The target is an AsnC family transcriptional regulator from an unclassified Thermofilum.

Target sequence: MLHVIEVRKPITAYLLATVRTGKEYETLELIRSMKGVKEALITYGLWDLVVKIEVDNLTELDKIISDIRGIEWIERTTTLIGV

Starting nanobody sequence: QVQLVESGGGLVQAGGSLRLSCAASGFTFSSHAMYWYRQAPGKEREWVAAIFIGGGGTRYADSVKGRFTISRDNAKNTVYLQMNSLKPEDTAVYYCNVIRWYDDYSKGSYWGQGTQVTVSA

Every structure and every effect on binding here is computed, not measured.

## Design 1

Our baseline, the best design so far, is initially the starting nanobody. We give it I53->R in CDR2 and W101->R in CDR3, and the modelled interaction gets far weaker. Originally, I53 rests against target K63, and W101 against target R69 and I74 through T77. The variant cannot be placed reliably, so repulsion from target K63, R69 and R76 is only a plausible explanation.

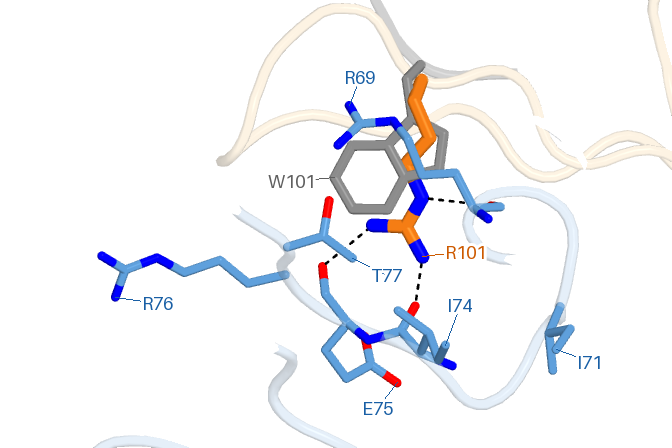
W101->R near target R69, E75 and R76, with the old side chain gray, the new one orange and target residues blue. Each close-up shows one of several predicted models, with close polar atoms joined by dashes; the text follows the consensus of the predictions, so the two can differ.

## Design 2

Next come F52->V in CDR2 and W101->E, which score far below the baseline. F52 normally lies against target M34 and D67. No dependable binding geometry emerges, perhaps because removing two aromatic side chains costs more than a glutamate near the target's arginines can repay.

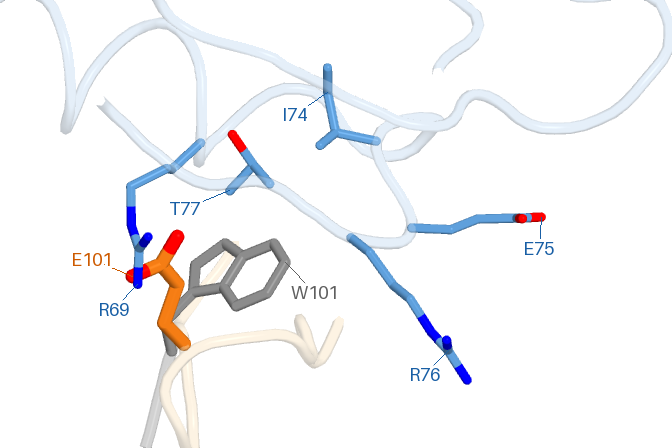
W101->E, overlaid on the baseline pose beside target R69 and I74 through T77.

## Design 3

With S31->L in CDR1 and G55->R in CDR2, predicted affinity is much lower. In the baseline, the S31 backbone hydrogen-bonds to target S66, while G55 grazes target K35. Added bulk, or a positive charge near that lysine, could interfere, but the variant's position is too uncertain to tell.

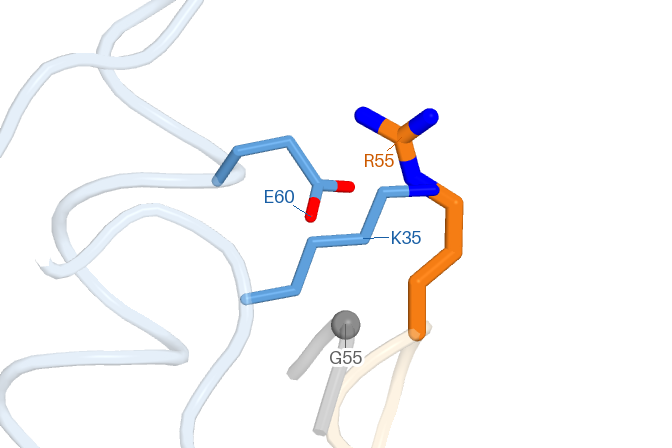
G55->R, superimposed on the baseline pose near target K35 and E60.

## Design 4

Now take F52->T with W101->Y. The pair underperforms badly in silico and finds no convincing pose. Tyrosine keeps a ring at 101, but may not reproduce tryptophan's hydrogen bond to the target R69 backbone, and threonine offers target M34 less surface.

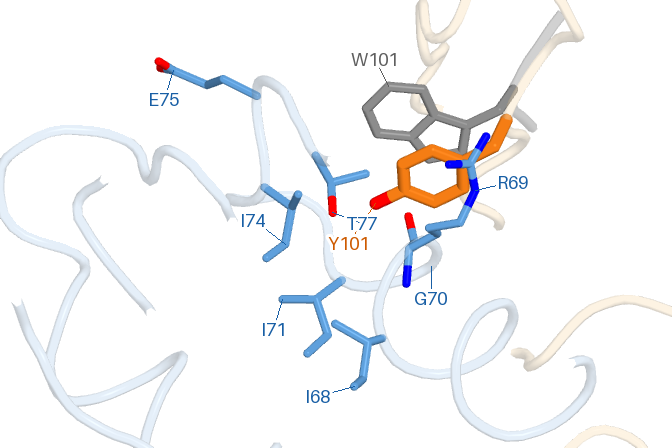
W101->Y, placed on the baseline pose among target R69, I74, E75 and T77.

## Design 5

Combining F52->K with W101->A is predicted to destabilize the complex severely. There is no trustworthy arrangement to inspect, but alanine presumably gives up the broad tryptophan contact, while lysine brings a charge toward the target's hydrophobic M34.

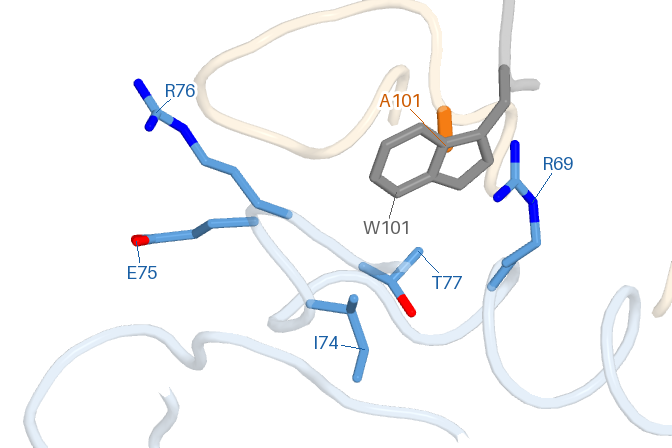
W101->A, overlaid on the baseline pose by target R69 and I74 through T77.

## Design 6

What about F52->Y with K107->V in CDR3? This scores far below the baseline, with its placement unresolved. K107 donates hydrogen bonds to the target backbone at E72 and I74, which a valine side chain cannot do. The extra hydroxyl at 52 may also contribute.

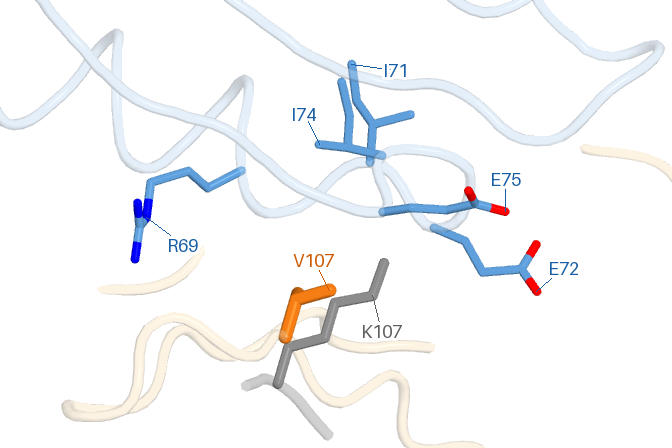
K107->V, superimposed on the baseline pose near target E72, I74 and E75.

## Design 7

Here we pair Y35->A in CDR1 with G54->N in CDR2, and the modelled interaction becomes much weaker. Y35 covers target G70 and I71, and both original residues hydrogen-bond with target D67. Losing the ring or glycine's flexibility could matter, though we have no reliable pose to check.

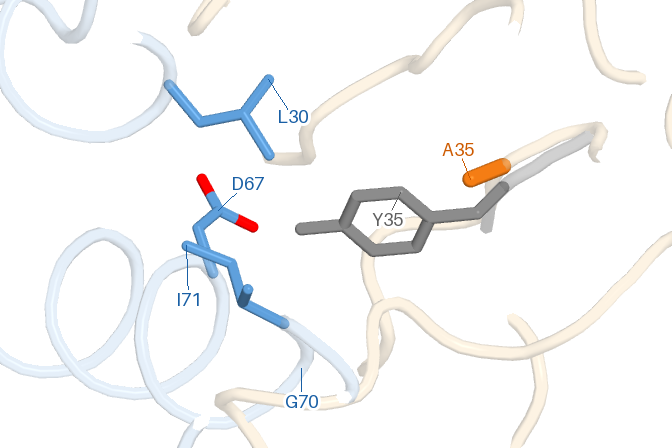
Y35->A, placed on the baseline pose beside target D67, G70 and I71.

## Design 8

The edits are I53->F and, in CDR3, I99->M. Predicted affinity is lower. F53 extends its packing from target K63 to S66 and D67, and M99 retains target G70 and E72. Elsewhere, binder Y37 gains a hydrogen bond, but Y35 loses target I71 and W101 loses target T77. Fuller local packing may come at the neighbours' expense.

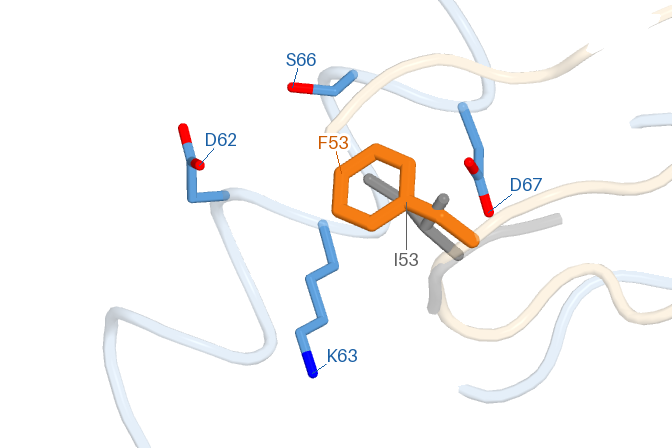
I53->F alongside target K63, S66 and D67.

## Design 9

Two CDR3 edits, I99->Y and W101->E, are predicted to destabilize the complex greatly. I99 sits against target G70 and E72, where tyrosine may be too bulky. With no credible pose, the missing tryptophan ring is an equally reasonable suspect.

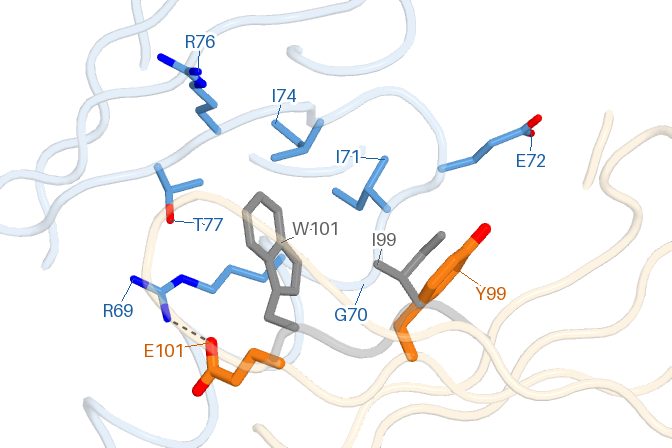
I99->Y and W101->E near target R69, G70, E72 and I74.

## Design 10

Staying in CDR3, I99->T with R100->S scores about level with the baseline, so neither is kept. T99 still meets target G70 but loses E72, and position 100 has no lasting contact before or after. A smaller side chain at 99 appears tolerable.

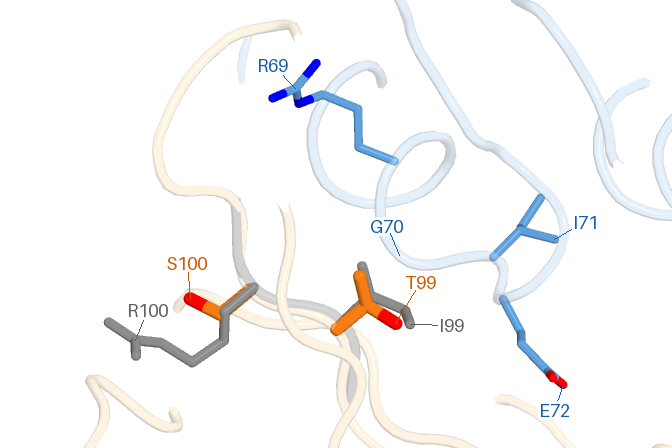
I99->T and R100->S with target R69 through E72.

## Design 11

We turn to G54->V in CDR2 and D103->G in CDR3. This design outperforms the baseline in silico, and both edits carry forward.

V54 preserves the backbone hydrogen bond to target D67 and adds packing against target K35, K63 and I64. Where D103 only brushes target R69, G103 hydrogen-bonds to it through its backbone. Binder I53 also packs more widely, although Y35 and R59 lose hydrogen bonds. Valine plausibly suits the isoleucine and the lysines' nonpolar stems, and glycine may let the loop settle, but we cannot divide the credit.

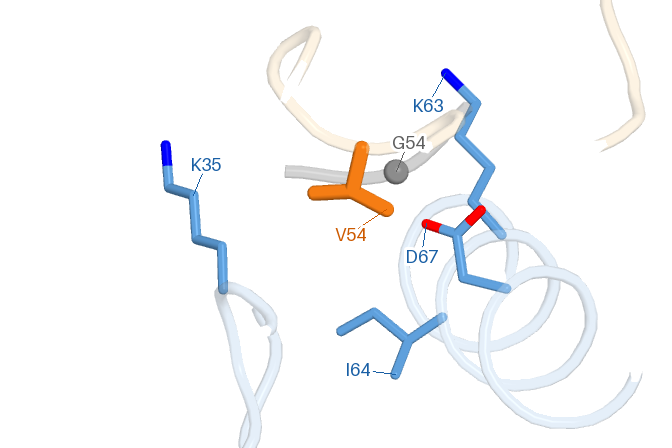
G54->V among target K35, K63, I64 and D67.

## Design 12

Adding A33->S in CDR1 and R100->V in CDR3 makes the modelled interaction stronger, and this becomes the baseline. A33 only skims target D67, and S33 skims both D67 and G70. Neither residue at 100 engages the target consistently, so the contacts do not explain the gain.

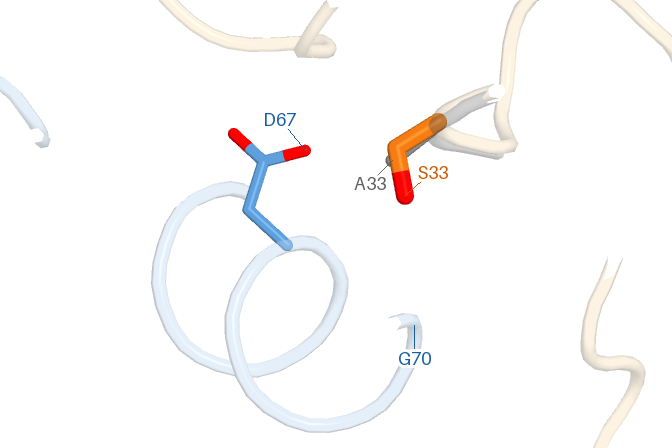
A33->S beside target D67 and G70.

## Design 13

With Y35->W in CDR1 and A50->Y in CDR2, predicted affinity is far lower. W35 keeps target G70 and I71 and hydrogen-bonds to the G70 backbone. Both new rings press on target L30, which A50 hardly reaches, while binder V54 loses target K35. Crowding around L30 is a possible cause.

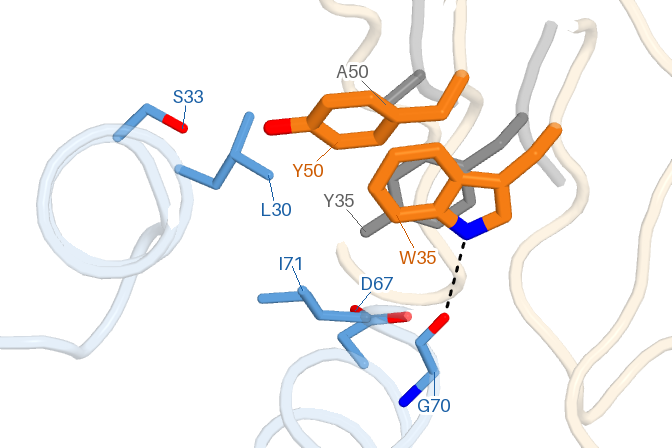
Y35->W and A50->Y near target L30, G70 and I71.

## Design 14

Within CDR2, F52->L and R59->P together underperform the baseline in silico. L52 still meets target M34 and D67. P59 keeps target L30 but loses target S33, and binder I53 loses target S66. Either leucine's smaller surface or proline's backbone constraint could loosen the fit.

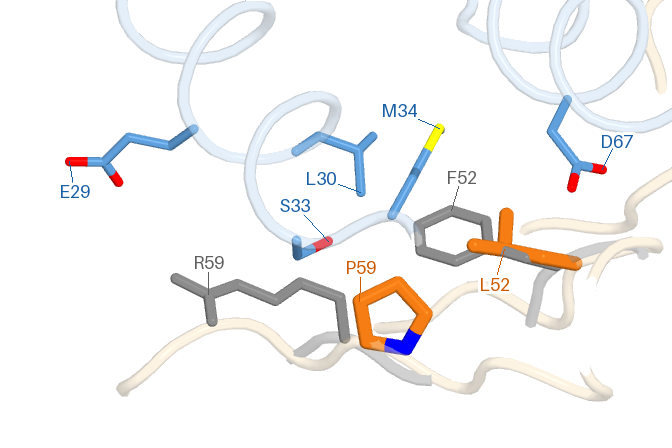
F52->L and R59->P with target L30, S33, M34 and D67.

## Design 15

This time F52->L comes with W101->F, and the modelled interaction gets much weaker. L52 keeps the same partners. F101 touches target R69 and E75 but lacks the ring NH that bonds to the R69 backbone. Binder D104 gains a salt bridge to target R69, yet framework W47 and W111 lose target L30 and E72, respectively. The steeper drop than in design 14 suggests, without proving, that W101 matters.

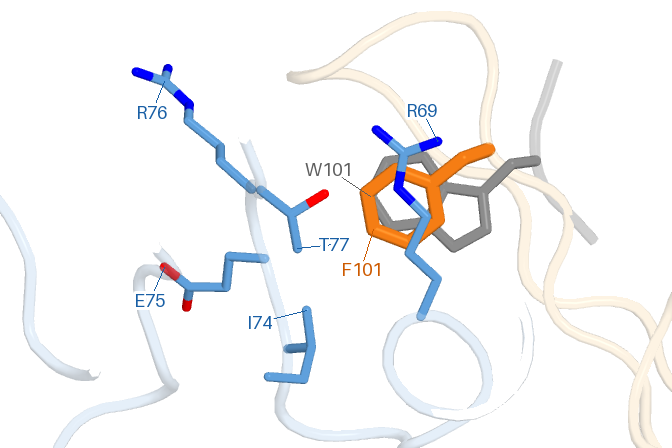
W101->F beside target R69 and I74 through T77.

## Design 16

Pairing G57->S in CDR2 with I99->T leaves predicted affinity essentially unchanged, and the baseline stands. Position 57 makes no persistent contact either way. T99 gives up target E72 but hydrogen-bonds to the target G70 backbone, possibly an even trade.

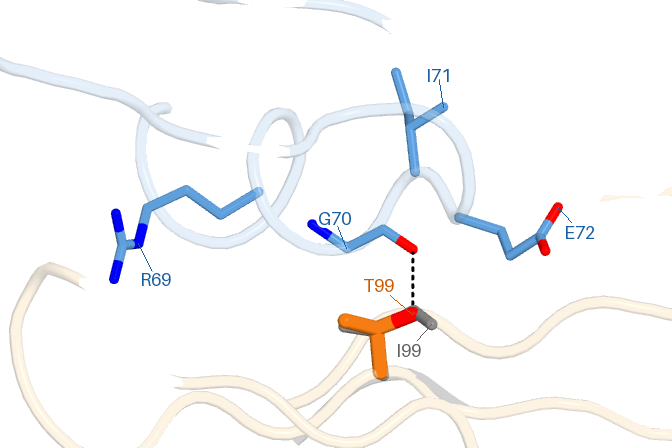
I99->T near target R69 through E72.

## What the target wants

The best overall is design 12, carrying A33->S, G54->V, R100->V and D103->G. It scores far above the start, with a confidently predicted interface.

Final sequence: QVQLVESGGGLVQAGGSLRLSCAASGFTFSSHSMYWYRQAPGKEREWVAAIFIVGGGTRYADSVKGRFTISRDNAKNTVYLQMNSLKPEDTAVYYCNVIVWYGDYSKGSYWGQGTQVTVSA

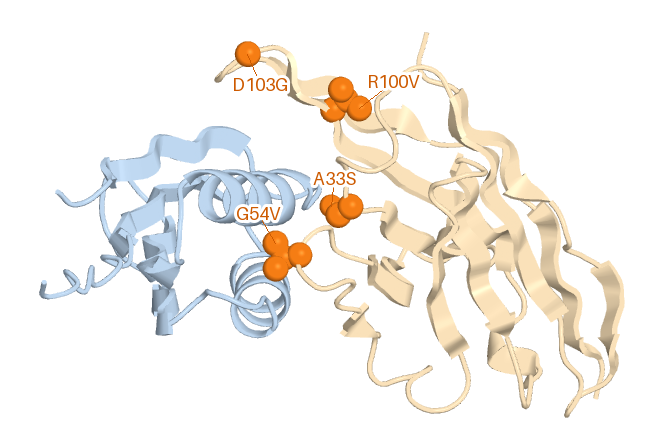
The final complex, with the target pale blue, the binder pale orange and side chains that differ from the start as orange spheres.

The predictions favor keeping the binder's aromatics: Y35 against target G70 and I71, F52 against target M34 and D67, and W101 packing and hydrogen-bonding at target R69. Every design that edits one of them does worse, though always alongside a second edit. Framework Y37, W47 and W111 add support at target E72 and L30.

They also favor branched hydrophobic residues at binder 53 and 54, packed against target K63 with their backbones bonded to target D67. The preferred design has arginine at 59 along target L30 and S33, glycine at 103 beside target R69, and lysine at 107, which bonds to the target backbone and pairs with target E75. Position 99 appears to accept isoleucine or threonine, while binder S33 and V100 help as a pair for unclear reasons.

Finally, the predictions argue against arginines at both 53 and 101, large rings at both 35 and 50, and the assumption that extra contacts always make a better design.